Student: The target is trans-aconitate 2-methyltransferase from Actinomycetes: MTGTTWDPGLYLQFDDARSRPFLDLVARIGASVPRRVVDLGCGPGHLTEVLARRWPDAAVEALDSSPDMVSAARARGIDATLADVSEWTPAPGTDVVVTNAVLQWVPTHPDLLARWIDALPADGWFAMQVPGNFGAPSHALARELADRRGLTLRDELAVKEPADYAEILGCPGVDVDVWETTYLQRLTGDDPVLTWISATALRPVRDALDPSAYDDFRAELAPLLREAYPKRADGTTWLPFRRIFAVAHKP
The starting design is a 64-residue minibinder: MSEEAVKLIEKAIDLMDEFLKKMGMSGFKESAKAFLKENLDKVDAYELGKRIGRIFEYYLKQKE

Folding the sequences together gives this model.
Amino acid sequence: MTGTTWDPGLYLQFDDARSRPFLDLVARIGASVPRRVVDLGCGPGHLTEVLARRWPDAAVEALDSSPDMVSAARARGIDATLADVSEWTPAPGTDVVVTNAVLQWVPTHPDLLARWIDALPADGWFAMQVPGNFGAPSHALARELADRRGLTLRDELAVKEPADYAEILGCPGVDVDVWETTYLQRLTGDDPVLTWISATALRPVRDALDPSAYDDFRAELAPLLREAYPKRADGTTWLPFRRIFAVAHKP
Amino acid sequence: MSEEAVKLIEKAIDLMDEFLKKMGMSGFKESAKAFLKENLDKVDAYELGKRIGRIFEYYLKQKE
């Protein structure tokens, strides 16, 4: 049974396209009264507040490797610590570990996962979500064009497939639930997929090219994205965004 | 820090939040304004604006 003291109004404030994968993840964690809950890679702490409201009697802790993120999280009242997730180990009594949209940045995370599961106490829970859209046309086309210009966007290839996570996490005596969800974003305006990825996945390309070379890159990419993500009759474009989830319970 | 500088930073936060909400993201304004309040007396306006920009970039990265 989830905690009955949690504020439904706070939960609804995070009911948007970005918060939904985190809420879908946390909903699969069956812990009732965890002693210690850790948010690995908490960013500015906005989702850590959800954990604190779900388990109000728990010691809720958060880490991030960015000093600016830790400062932002502390400004929200979160007990945030500057730490490298890759060097972190659960303290005794760590009953819940959550990591949302972090491990794609940590190439060694398959080895970390095995160690973290081994270190969990009895009745411990581990929950993770990573983006799984690096093979989608939006990213694959951008990577192909970047490769032709001698640029590599390979940091985005650290993510494994669901079956790999099931194998890594599914030790004897561990219950594992691994799934994926494709969320559809309804986008508006001209070249909305190009706009979307220009703010995100194309940043390394932008940083590596002169402004005019980057404009040329975008001009070449735009028609490819229009073909892969055609505008509908109502003027909108659907952008699929796949996410990969895993929840492990050590009974 | 001057009242004018704070007002400009708050206006920038609102515009950034409007952009992120159109991209399907929430939570930025609350994080940025909490950060502003906590650090108002600790750093100058230029440095504060840069750090708020890094929080904005965090939200952008979540769409990758």
């Amino acid at each position: 049974m989830t905690g009955t003291t949690w504020d439904p109004g706070l939960y609804l404030q995070f009911d948007d396209a970005r918060s939904r994968p985190f809420l879908d993840l946390v909903a699969r964690i069956g812990a009732s009264v965890p002693r210690r809950v850790v948010d690995l890679g908490c960013g500015p702490g906005h989702l850590t507040e959800v954990l604190a409201r779900r388990w109000p009697d728990a010691a809720v802790e958060a880490l991030d490797s960015s000093p600016d993120m830790v400062s932002a999280a502390r400004a929200r009242g979160i007990d945030a610590t500057l730490a490298d997730v890759s060097e972190w180990t659960p303290a005794p009594g760590t009953d819940v570990v959550v990591t949302n949209a972090v491990l794609q940045w940590v190439p060694t995370h398959p080895d970390l996962l095995a160690r973290w599961i081994d270190a969990l106490p009895a009745d411990g829970w581990f929950a993770m979500q990573v983006p799984g859209n690096f093979g989608a046309p939006s990213h694959a086309l951008a990577r192909e064009l970047a490769d032709r210009r001698g640029l590599t966007l390979r940091d985005e290839l650290a993510v494994k497939e669901p079956a790999d996570y099931a194998e890594i996490l599914g030790c004897p005596g561990v219950d594992v639930d691994v799934w994926e969800t494709t969320y559809l974003q309804r986008l508006t305006g001209d070249d909305p997929v190009l706009t979307w990825i220009s703010a995100t996945a194309l940043r390394p390309v932008r940083d590596a090219l002169d402004p005019s070379a980057y404009d040329d890159f975008r001009a070449e990419l735009a028609p490819l994205l229009r073909e892969a993500y055609p505008k509908r009759a109502d003027g909108t474009t659907w952008l699929p965004f796949r996410r990969i989830f895993a929840v492990a319970h050590k009974p | 820090m001057s009242e004018e500088a704070v007002k400009l930073i708050e206006k920038a936060i609102d515009l950034m939040d409007e952009f992120l909400k159109k991209m399907g993201m929430s939570g930025f304004k609350e994080s940025a304004k909490a950060f502003l309040k906590e650090n108002l007396d600790k750093v100058d306006a230029y440095e504060l604006g840069k750090r708020i920009g890094r929080i904005f970039e965090y939200y952008l990265k979540q769409k990758e």
Which part of the target are we looking at?

Tutor: A site that includes D16 to S19, C42 to H46, a helical stretch from D68 to R76, W105, Q185, T195 to R203, and R243. All the structures and effects we discuss are computed predictions, not measurements. The starting design has no reliable placement on the target, so its contacts are unknown. Each round is compared with the parent, the best design so far.

Student: Take G24N, in a binder loop. Is the variant predicted to bind more tightly than the parent?

Tutor: No, about as tightly. Its placement is still uncertain, and the parent stays.

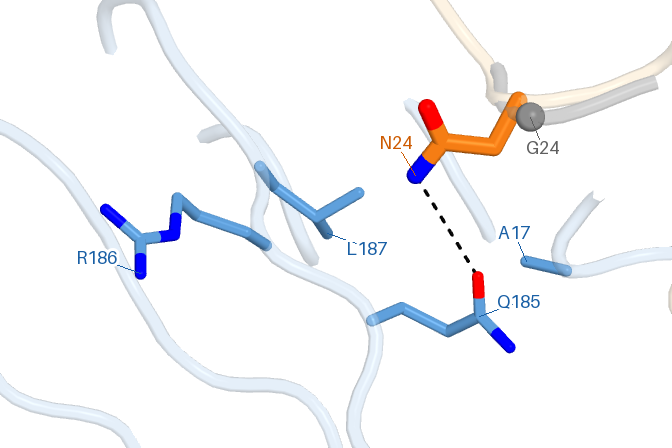
G24N near target A17, Q185 and L187, with the old side chain gray, the new one orange and target residues blue. The close-ups each come from a single predicted structure, whose polar contacts are dashed; some don't hold up in repeat predictions, and the text doesn't count them.

Student: In the model, does Y59T, in the binder's third helix, tighten or loosen the complex?

Tutor: It loosens it, so Y59 stays. Threonine is much smaller and less suited to a helix, but without a dependable pose we cannot point to a lost contact.

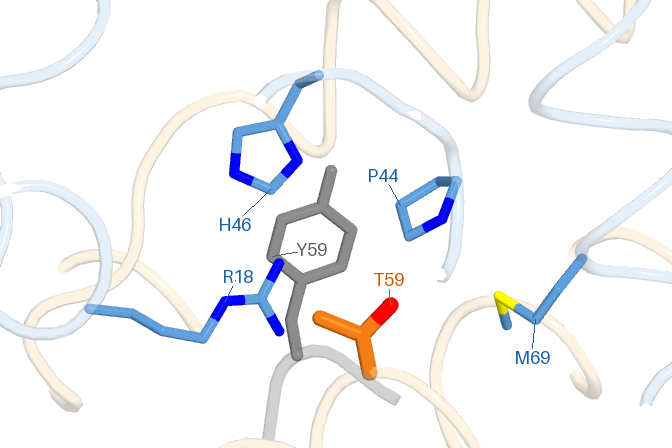
Y59T near target R18, P44, H46 and M69.

Student: Is predicted binding preserved, improved or reduced by E38Q in the second helix with L60I in the third?

Tutor: Preserved. Removing a charge and reshaping a hydrophobic side chain leaves the binder unsettled, and neither substitution is kept.

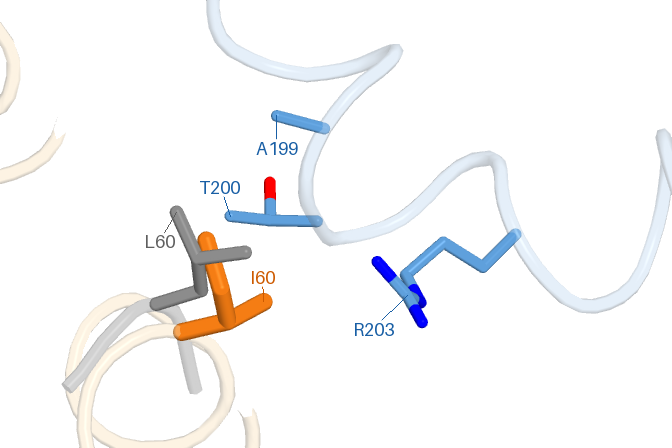
L60I near target A199, T200 and R203.

Student: Now L60I comes with A34E, in the second helix. Claim: variant and parent are predicted to bind about equally. True or false?

Tutor: False; the variant does worse and is dropped. L60I was tolerated in the previous pair, which casts suspicion on the new glutamate, though there are no trustworthy contacts to confirm that.

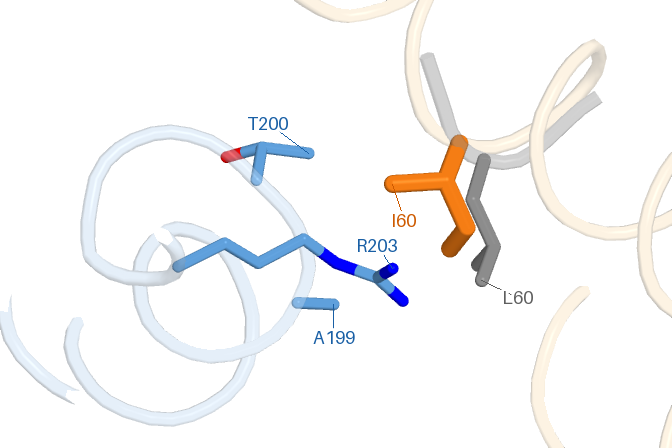
L60I, from the pair with A34E, near target A199, T200 and R203.

Student: How does predicted binding shift, if at all, with R51E and R54A in the third helix?

Tutor: It doesn't appreciably shift, so the parent stays. Both new residues do rest against target D68, but that puts binder E51 beside another negative charge, which may offset any benefit.

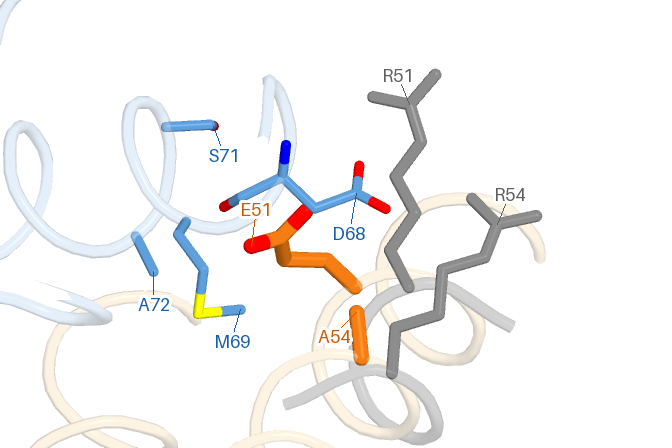
R51E and R54A near target D68, M69, S71 and A72.

Student: Is A34I, on its own, expected to be a poorer binder than the parent?

Tutor: No, a better one, and it becomes the parent. The binder now has a credible pose, with I34 against target A75 and R76. Isoleucine probably reaches the methyl group of A75 and the hydrocarbon stem of R76 better than alanine can. That nonpolar fit would also agree with glutamate's poor showing here.

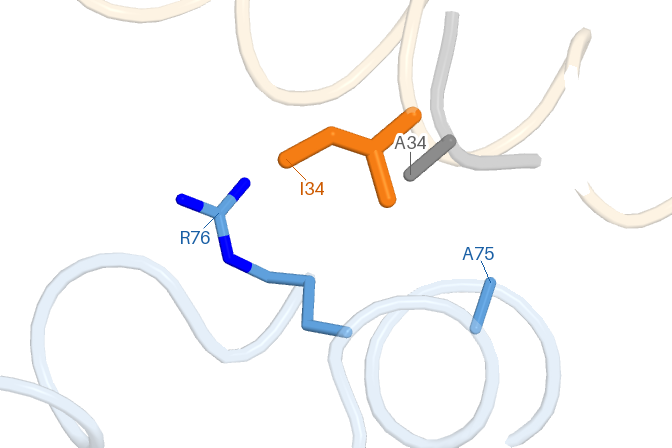
A34I beside target A75 and R76.

Student: Next are K22A and K61R. Binder K22 only grazes target L187, while K61 lies against target W105. Is the predicted binding tighter?

Tutor: No, much the same, and neither is kept. A22 still grazes L187, and R61 still lies against W105. Lysine and arginine both offer a long, positively charged side chain to the aromatic ring, so little seems to change.

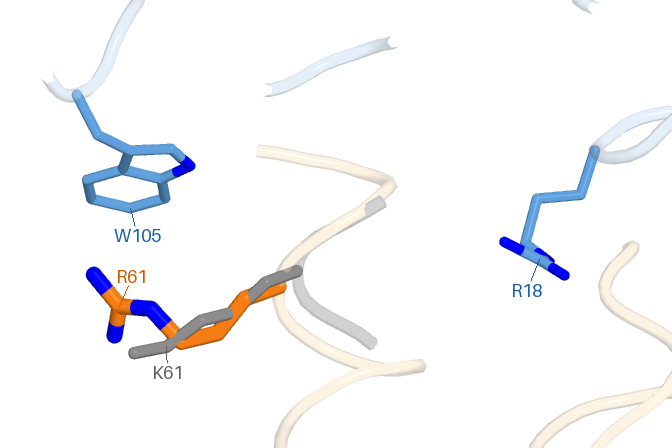
K61R near target R18 and W105.

Student: Binder I55, in the third helix, sits against target M69 and A72. Does I55V tighten or loosen the modelled complex?

Tutor: It loosens it, and the pose becomes uncertain again. Valine is just one carbon shorter, so this hydrophobic patch seems to need isoleucine's full reach. I55 stays.

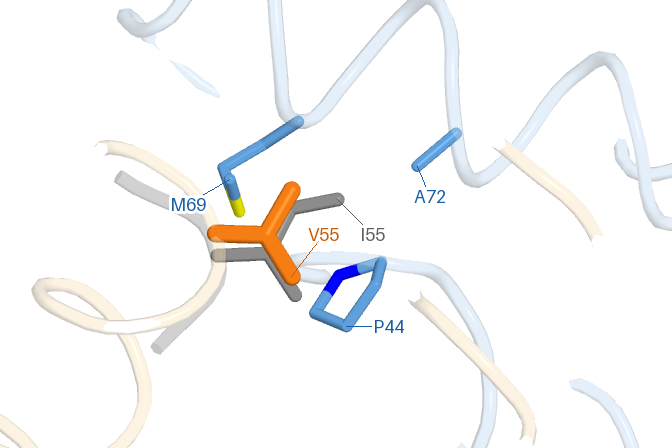
I55V near target P44, M69 and A72.

Student: Consider I34T with I55T. The binder's isoleucines cover target A75 and R76, and M69 and A72, respectively. Is predicted binding preserved, improved or reduced?

Tutor: Greatly reduced, with no reliable pose, so both are rejected. Threonine keeps the branching but is shorter and carries a hydroxyl, probably a poor match for these nonpolar contacts. We cannot divide the loss between the two positions.

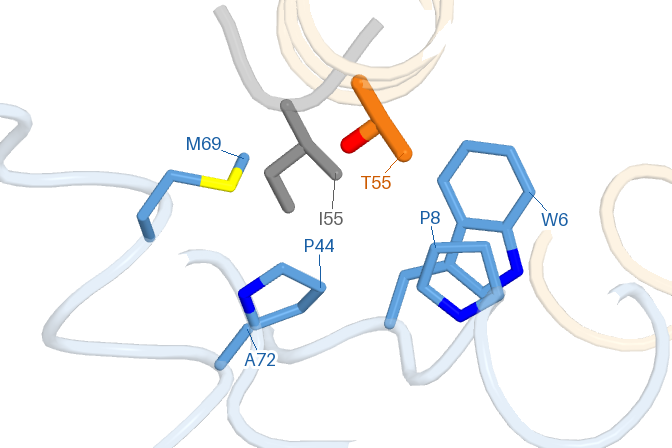
I55T near target P44, M69 and A72.

Student: Binder K63, at the end of the third helix, touches target W196. Claim: K63R and the parent bind about equally in the model.

Tutor: True, so the parent stays. R63 keeps that contact and hydrogen bonds to the backbone of W196, but binder Y59 loses its contact with target R18. The gain and loss may cancel, and the position remains positively charged.

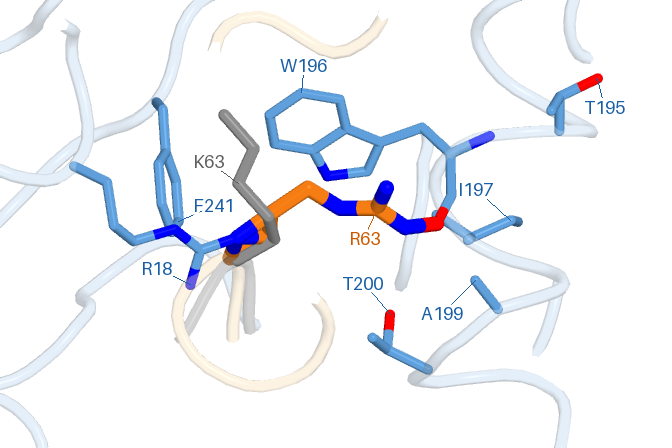
K63R near target R18, W196, T200 and F241.

Student: Binder E38 touches target A75, and binder Y58 covers target G43, P44 and M69. How does predicted binding shift with E38L and Y58E?

Tutor: Sharply downward, and the pair is discarded. The binder no longer has a dependable placement. Trading an aromatic ring for a charge over a largely nonpolar surface is a plausible cause, although E38L may contribute.

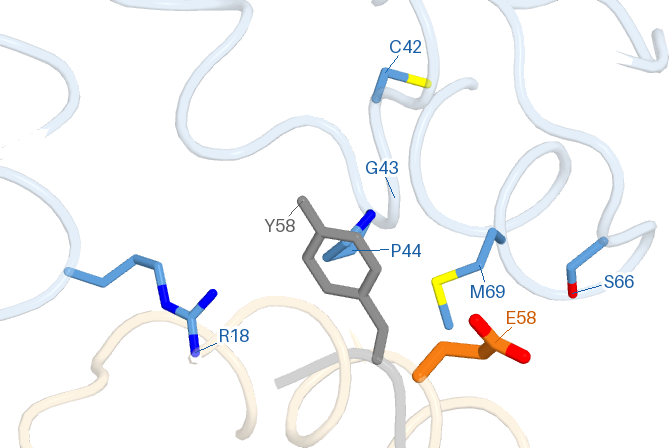
Y58E near target G43, P44 and M69.

Student: Now K61R comes with E64Q, at the binder's tip. K61 touches target W105, and E64 touches W105 and T200. Is this predicted to be a poorer binder?

Tutor: No, a better one, and both carry forward. R61 stays on W105, while Q64 only brushes target residues such as W105, W196 and T200. Binder K63 gains contact with target F241, a hydrogen bond to Q185 and a backbone hydrogen bond to W196. Removing the glutamate's charge may let the tip settle differently. K61R made no clear difference in its earlier pair, which hints at E64Q, but neither is tested alone.

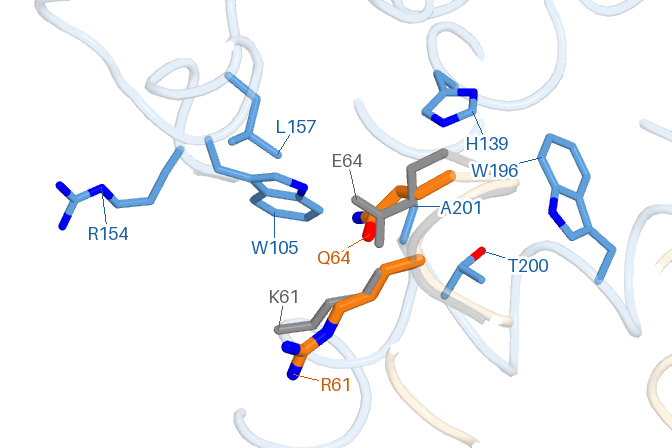
E64Q and K61R near target W105, W196 and T200.

Student: Binder K63 now has those hydrogen bonds, lies against target W196 and F241, and is close to target R243. Does K63L bind more tightly in the prediction?

Tutor: Yes, far more tightly, and it becomes the parent. L63 nestles against target R18, W196 and T200, and its backbone hydrogen bonds to R18 and W196. Elsewhere, binder M23 gains a backbone hydrogen bond to target Q185, and binder G24 pairs backbone to backbone with target A17 and R18, though binder L60 leaves target A199. Leucine probably helps by supplying nonpolar surface and removing a positive charge beside R243, which arginine would not do.

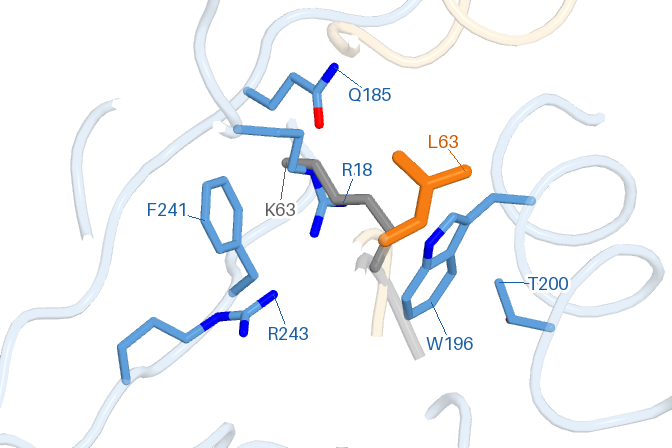
K63L among target R18, W196, T200 and R243.

Student: Binder R54 forms a salt bridge with target D68, and Y58 covers target G43, P44, H46 and M69. Do R54H and Y58W tighten or loosen the modelled complex?

Tutor: They tighten it, and both are kept. H54 replaces the salt bridge with a hydrogen bond to D68, and binder R51 now rests against D68 too. W58 covers the same residues as tyrosine, perhaps more fully with its larger ring system. The credit belongs to the pair.

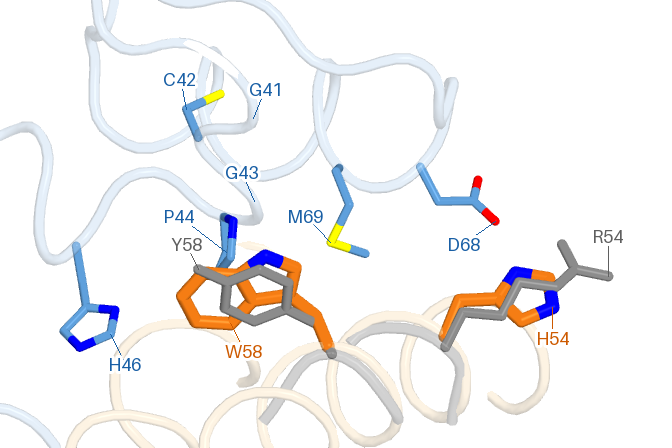
Y58W and R54H near target G43, P44, H46, D68 and M69.

Student: Binder F19, in the first helix, lies on target T195 and A199. L63 touches target R18, with backbone hydrogen bonds to R18 and W196. Is predicted binding preserved, improved or reduced by F19L with L63E?

Tutor: Reduced, so the parent stays. L19 makes no consistent contact. E63 touches target W196 and F241 and forms a salt bridge with R243, but the backbone hydrogen bonds from binder positions 23, 24 and 63 disappear. The new charge pair apparently cannot make up for those and the lost ring. Either substitution could be responsible.

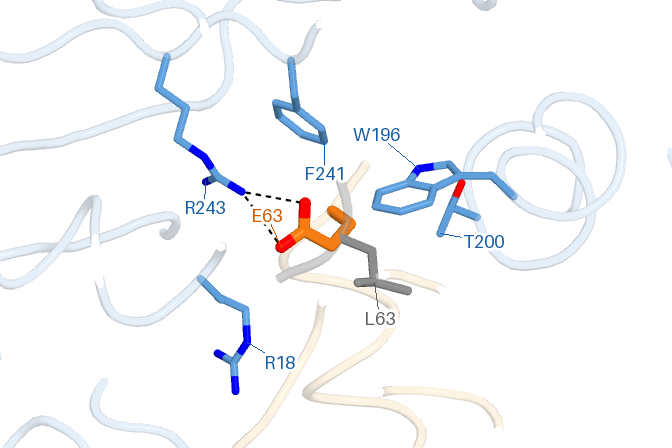
L63E near target R18, W196, F241 and R243.

Student: Binder M23 touches target W196 and bonds through its backbone to Q185. Binder S26, in the loop, touches and hydrogen bonds to target D16. Claim: M23L with S26T binds about as well as the parent in the model.

Tutor: True, and neither is kept. L23 retains methionine's contacts, and T26 retains serine's while adding a backbone hydrogen bond to D16. Each preserves the side chain's basic chemistry, which probably explains the tie.

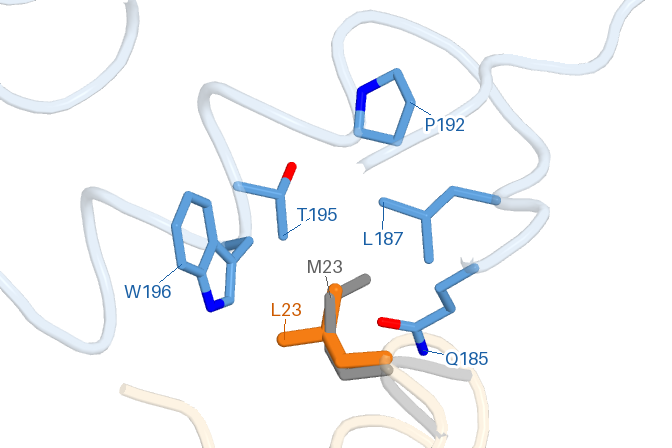
M23L near target Q185, L187 and W196.

Student: Which design is best overall, and what does this target want?

Tutor: The best carries A34I, R54H, Y58W, K61R, K63L and E64Q. It has a confident modelled interface and is predicted to bind far better than the start: MSEEAVKLIEKAIDLMDEFLKKMGMSGFKESAKIFLKENLDKVDAYELGKRIGHIFEWYLRQLQ

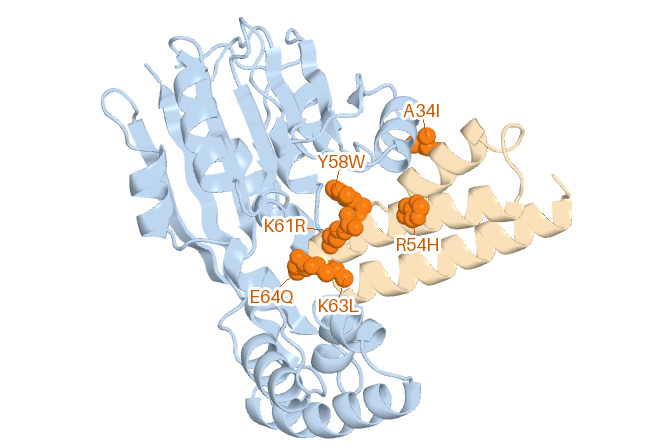
The final complex, with the target pale blue, the binder pale orange and side chains that differ from the start as orange spheres.

Tutor: The predictions favor hydrophobic anchors on the binder: isoleucine at 34 against target A75 and R76, isoleucine at 55 against M69 and A72, and leucine at 63 by R18 and W196. They also favor aromatic rings at binder 58 and 59, over target P44 and H46, and possibly at 19, over T195 and A199.

Polar contacts surround these anchors. Binder R51 and H54 meet target D68, binder E30 pairs with target R76, and binder E57 with target R203. The binder's backbone at 23, 24 and 62 to 64 supplies further hydrogen bonds. Binder 61 seems to accept lysine or arginine against target W105, and a neutral side chain may suit 64.

The predictions argue against shortening binder 55 or 59, making the isoleucines polar, or keeping a positive charge at 63. Variants with glutamate at 34, 58 or 63 also fare worse, though each carries a second substitution.